The target was LYR motif-containing protein 2, from Embryophyta.

Target sequence: MDLQGFLLRARVLKLYRQALRAARKAPHDSRAELKQVIRQEMETNRDCKDRQKIRFLISEGTERLKGLTEMLGMQGHC

Starting antibody Fv, with heavy (H:) and light (L:) chains each numbered sequentially: VH: QVQLQESGPGLVKPSQTLSLTCTVSGYSSYLLVGWNWIRQHPGKGLEWIGYIKFFGITNYNPSLKSRVTISRDTSKNQFSLKLSSVTAADTAVYYCARRFFMLDYWGQGTLVTVSS VL: DVVMTQSPLSLPVTLGQPASISCRSSQSLDRGDGFSALEWFQQRPGQSPRLLIYGSYLRASGVPDRFSGSGSGTDFTLKISRVEAEDVGVYYCYQGFSGPHTFGQGTKLEIK

All structures and outcomes here were computed predictions, untested by experiment.

In simulations of the complex, the L:G55Y variant was predicted to bind far less favorably than the starting design, which remained the incumbent. L:Gly55, in CDR-L2, had only grazed target Phe56, and with tyrosine there no reliable pose emerged. Neighboring light-chain residues already surrounded Phe56, so there may have been no room for another ring.

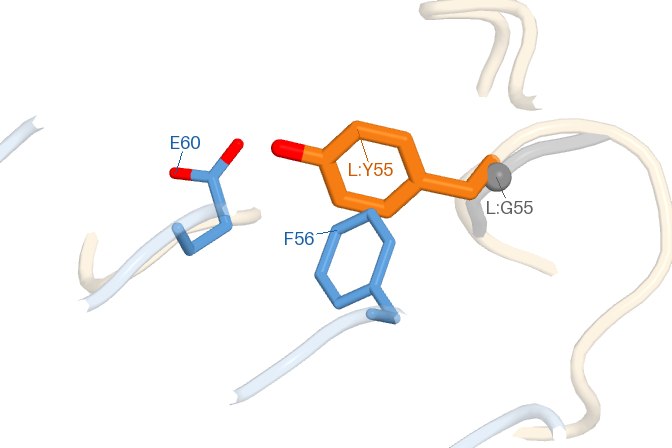
L:G55Y overlaid on the starting pose near target Phe56 and Glu60, with the old side chain gray, the new one orange and target residues blue. Only one of the repeated predictions is pictured each time, with dashes for its possible hydrogen bonds; the text follows the consensus of the predictions, so the two can differ.

Pairing H:S29Q with L:R31L gave a binder predicted to bind far more weakly than the incumbent. H:Ser29 had brushed target Glu33 and Val37, while L:Arg31 had packed against Phe56 and formed a salt bridge with Glu60. The variant could not be placed confidently. Leucine cannot pair with a carboxylate, a plausible cause, but the larger glutamine might also have interfered.

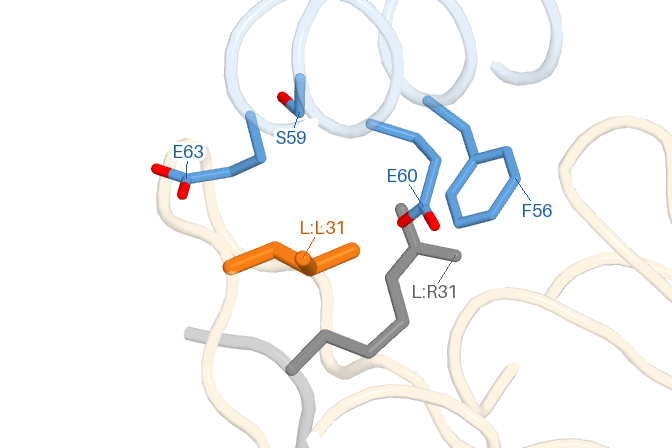
L:R31L beside target Phe56, Ser59, Glu60 and Glu63.

Predicted binding strength for H:F54Y seemed level with the incumbent's, and the mutation was not kept. In CDR-H2, phenylalanine had scarcely reached target Met71, whereas tyrosine packed against it. Aromatic rings suit methionine's flexible side chain, but the closer contact brought no evident gain.

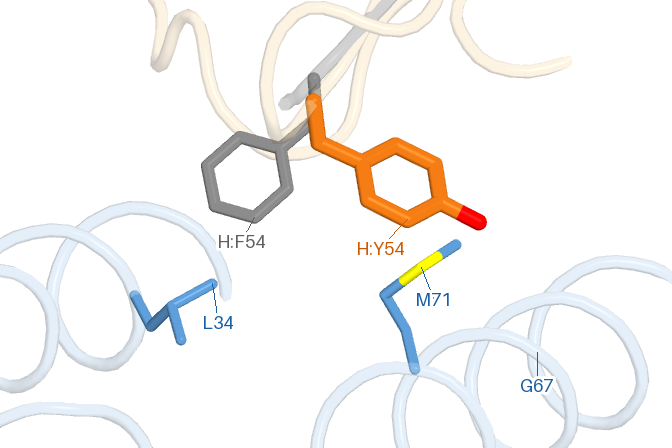
H:F54Y with target Leu34, Gly67 and Met71.

In simulations, a variant combining H:F54Y, H:F55T and L:S56G was predicted to bind more favorably and became the incumbent. H:Tyr54 again packed on target Met71. H:Phe55 had lain against Met71 and Gln75, and the smaller threonine kept only Met71. Neither serine nor glycine at L:56 made steady contact. Since H:F54Y alone had been neutral, the gain probably needed at least one of its companions.

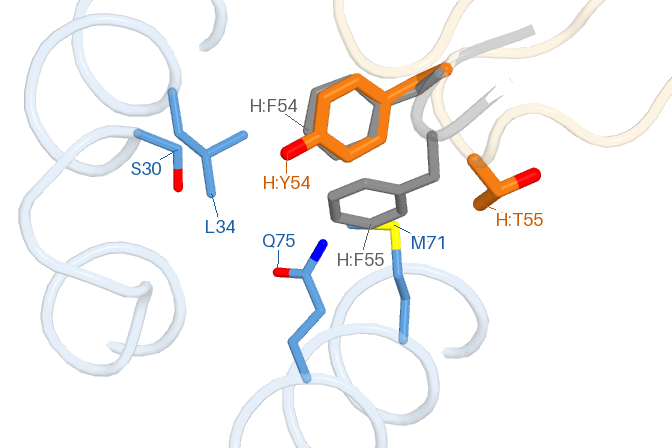
H:F55T and H:F54Y near target Ser30, Leu34, Met71 and Gln75.

With H:F100L, the binder was predicted to bind more weakly than the incumbent. Like phenylalanine, leucine at this CDR-H3 position packed on target Glu41 and made a backbone hydrogen bond to Arg64, and H:Arg98 even gained a salt bridge to Glu41. The contacts therefore did not explain the decline, though a broad, flat ring may have filled the site better.

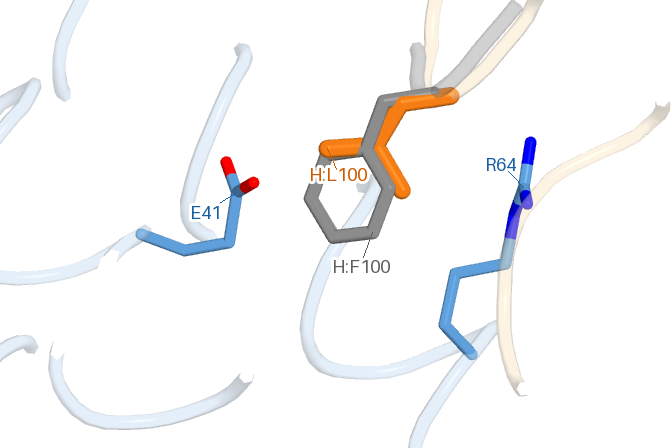
H:F100L with target Glu41 and Arg64.

Computed binding strength for H:F100L together with L:D33N also seemed lower than the incumbent's. This time H:Leu100 held the backbone bond to target Arg64 but lost the packing on Glu41. L:Asn33 preserved the aspartate's hydrogen bonds to Ser59 and, through backbone, to Arg55, while L:Arg31 came away from Phe56. Given its showing alone, the leucine was the likelier cause.

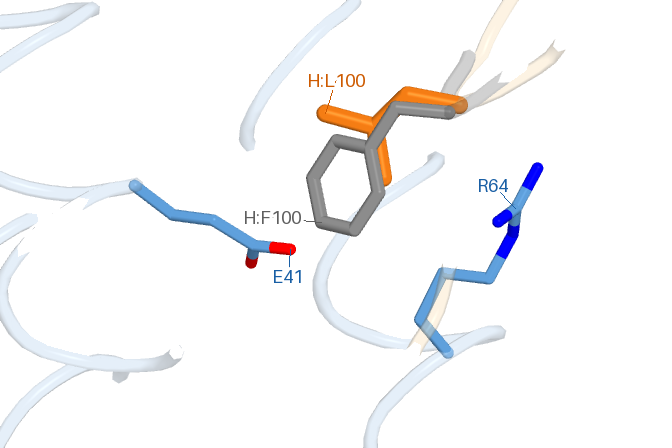
H:F100L in the double mutant, with target Glu41 and Arg64.

In the modelled complex, the L:G96F variant was expected to bind more favorably and took over as incumbent. Neither glycine nor phenylalanine at this CDR-L3 position touched the target steadily, and both H:Phe101 and L:Arg31 lost packing on target Phe56. The benefit was presumably indirect, perhaps from stiffening the loop or supporting its neighbors.

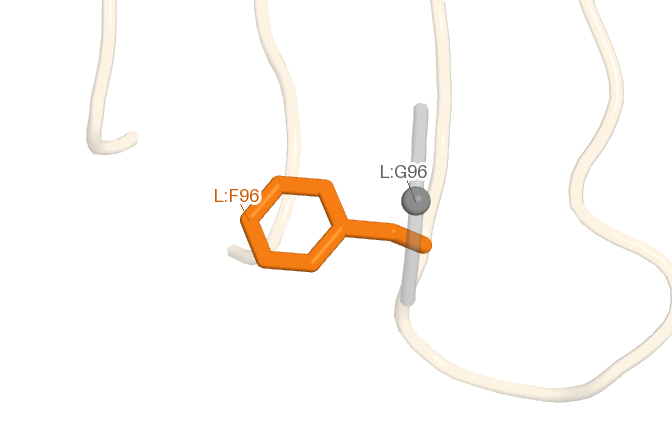
L:G96F, with no target residue close enough to be drawn.

A binder carrying H:Y30S and H:L31M, both in CDR-H1, was predicted to bind about as strongly as the incumbent, which stayed. Serine at H:30 skimmed target Glu33 just as tyrosine had, and methionine at H:31 reproduced leucine's packing on Glu33 and Leu34. Exchanging one greasy side chain for another of similar size apparently preserved the fit.

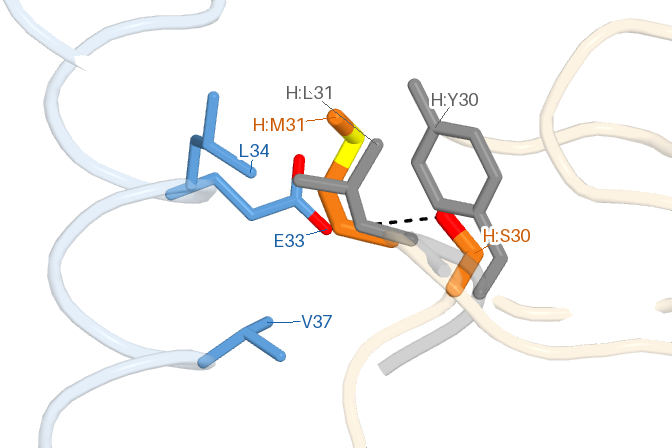
H:L31M and H:Y30S near target Glu33, Leu34 and Val37.

For H:Y30F with L:G32S and L:D33N, predicted binding strength seemed level with the incumbent's. H:Phe30 packed on target Ser30, where tyrosine had only grazed Glu33, and L:32 stayed without steady contact. L:Asn33 kept the hydrogen bond to Ser59, packed against it and added a bond to Glu60, which an amide can donate. H:Tyr54 and H:Phe100 also gained packing on Arg64, and H:Phe101 on Phe56. The richer interface brought no clear advantage, and the mutations were dropped.

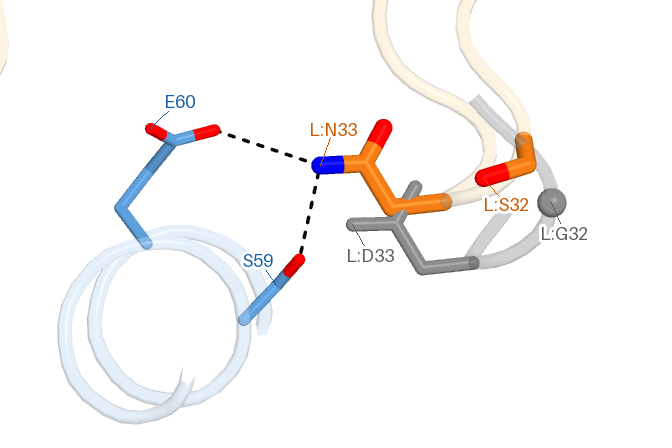
L:D33N and L:G32S beside target Ser59 and Glu60.

In simulations, the variant with H:Y30I and L:Y54S was predicted to bind far less favorably than the incumbent. Isoleucine at H:30 touched target Glu33 as lightly as tyrosine had. The framework residue L:Tyr54, however, had packed on Phe56, which serine hardly reached, and H:Phe101 lost its packing on Arg64. Because earlier variants had tolerated changes at H:30, removing the ring beside Phe56 was the more probable cause.

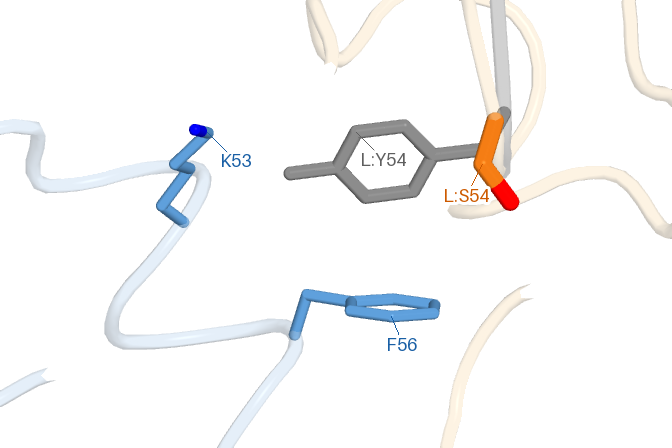
L:Y54S with target Lys53 and Phe56.

Evaluated alone, L:D33N was expected to bind as strongly as the incumbent and was not adopted. Asparagine made the same hydrogen bond to target Ser59 as aspartate, and H:Phe101 regained packing on Phe56. This CDR-L1 position evidently did not need a negative charge.

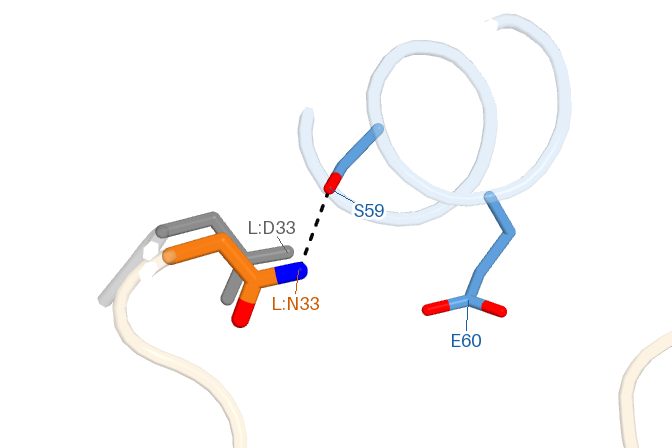
L:D33N beside target Ser59 and Glu60.

Modelled binding strength for H:V33I seemed level with the incumbent's, so valine stayed. Neither side chain made steady target contact, but the surroundings shifted: H:Tyr54 traded packing on target Met71 for Arg64, and H:Leu32 lost Leu68. These changes may have roughly cancelled.

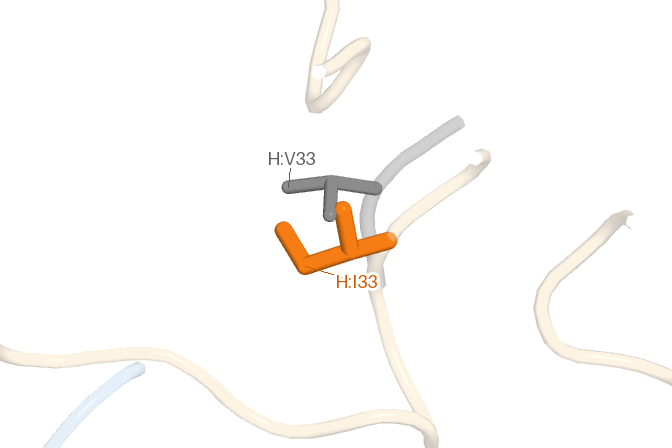
H:V33I, with no target residue close enough to be drawn.

In simulations, the variant pairing H:G34D with L:R31K was predicted to bind more favorably and became the incumbent. L:Lys31 kept arginine's salt bridge to target Glu60, and H:Asp34, like glycine, had no steady contact. Elsewhere in CDR-H1, H:Ser29 gained packing on Leu34, and H:Tyr30 both packed on and hydrogen-bonded to Ser30, while H:Leu32 lost packing on Arg64 and Leu68. The aspartate may have repositioned that loop, but neither mutation was tested alone.

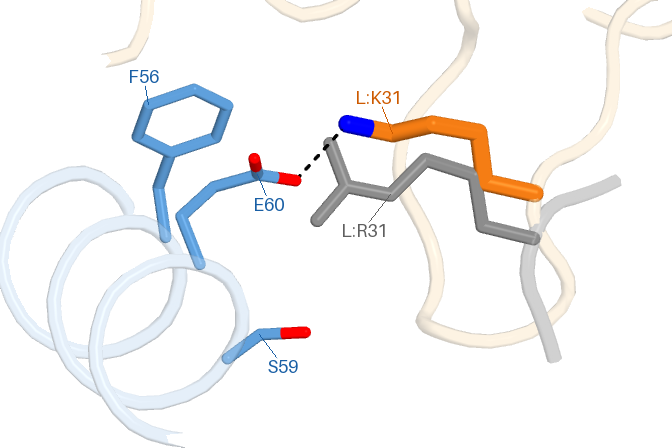
L:R31K with target Phe56, Ser59 and Glu60.

Evaluated on this background, H:V33I was predicted to bind more weakly than the incumbent. Valine had lightly touched target Arg64, whereas isoleucine made no steady contact, and the new links from H:Ser29 to Leu34 and from H:Tyr30 to Ser30 disappeared. An extra methylene that had been harmless earlier apparently disturbed the loop's new arrangement.

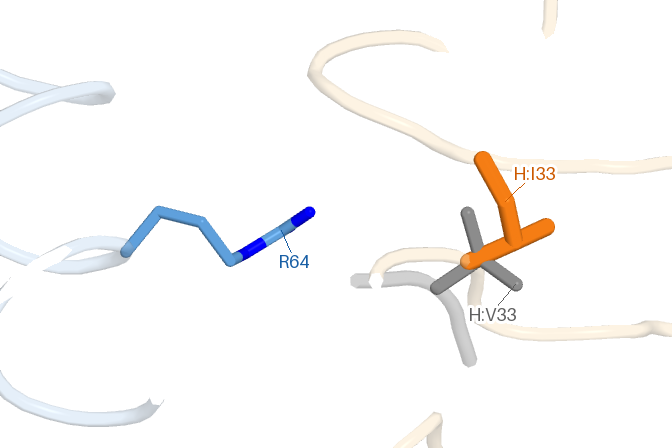
H:V33I near target Arg64.

Predicted binding strength for H:I57T seemed level with the incumbent's, and the mutation was left out. Neither residue at this CDR-H2 position contacted the target steadily, which probably explains why swapping a hydrophobic side chain for a polar one mattered little.

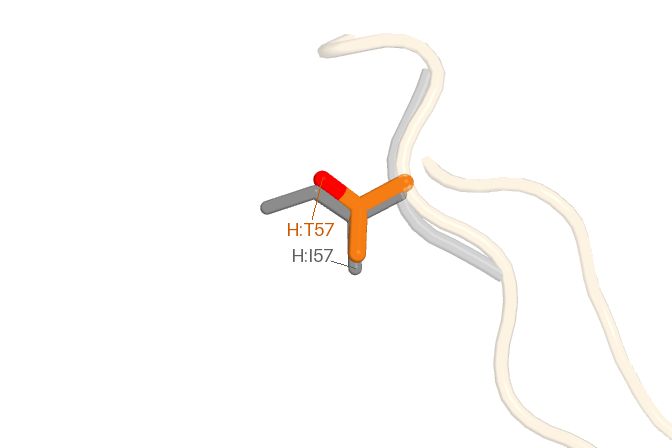
H:I57T, with no target residue close enough to be drawn.

In simulations, the variant combining H:V33I, H:F100L and L:D33N was expected to bind less favorably than the incumbent. H:Ile33 grazed target Arg64 as valine had, and H:Leu100 retained the Glu41 packing and Arg64 backbone bond. L:Asn33 removed a negative charge near Glu60 and kept its hydrogen bond to Ser59, but stopped packing there. H:Asp34 gained a salt bridge to Arg64, while H:Met102 lost packing on Phe56. Both heavy-chain mutations had been unfavorable singly, and probably outweighed any electrostatic benefit.

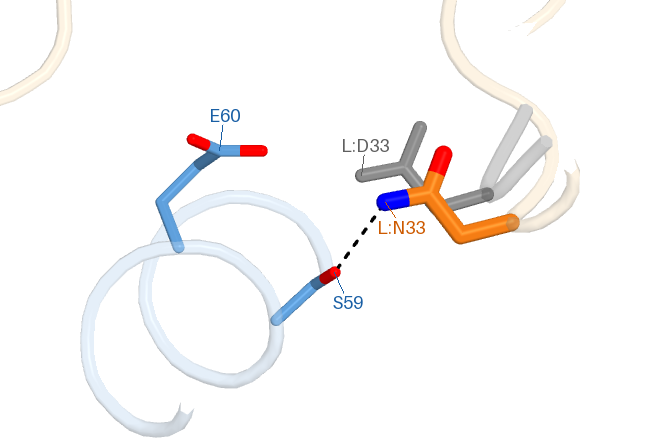
L:D33N in the triple mutant, beside target Ser59 and Glu60.

The best design overall carried H:G34D, H:F54Y, H:F55T, L:R31K, L:S56G and L:G96F. It had a confidently modelled interface and was predicted to bind far better than the starting design.

Final sequences: VH: QVQLQESGPGLVKPSQTLSLTCTVSGYSSYLLVDWNWIRQHPGKGLEWIGYIKYTGITNYNPSLKSRVTISRDTSKNQFSLKLSSVTAADTAVYYCARRFFMLDYWGQGTLVTVSS VL: DVVMTQSPLSLPVTLGQPASISCRSSQSLDKGDGFSALEWFQQRPGQSPRLLIYGGYLRASGVPDRFSGSGSGTDFTLKISRVEAEDVGVYYCYQFFSGPHTFGQGTKLEIK

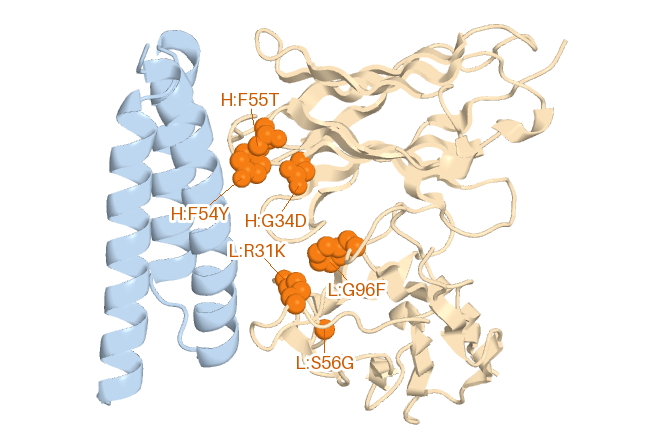
The final complex, with the target pale blue, the binder pale orange and side chains differing from the start as orange spheres.

Overall, the predictions favored surrounding target Phe56 with aromatic and hydrophobic side chains: L:Phe35, L:Tyr54, L:Leu58, H:Phe101 and H:Met102. Along the same helix, they favored lysine or arginine at L:31 opposite Glu60 and a small hydrogen-bonding residue at L:33 for Ser59, while L:Tyr57 and L:Arg59 held Gln52 and Lys53. On the heavy chain, H:Phe100 and H:Leu32 made backbone bonds to Arg64, hydrophobic residues at H:31 and H:32 covered Leu34 and Val37, and H:Tyr54 and H:Thr55 met Met71. Phenylalanine at L:96 was favored without any steady target contact.

The predictions argued against tyrosine at L:55, leucine at H:100, and isoleucine at H:33 once H:Asp34 and L:Lys31 were present. Shrinking L:Tyr54 or removing the positive charge at L:31 also looked risky, although each was tried only alongside another mutation.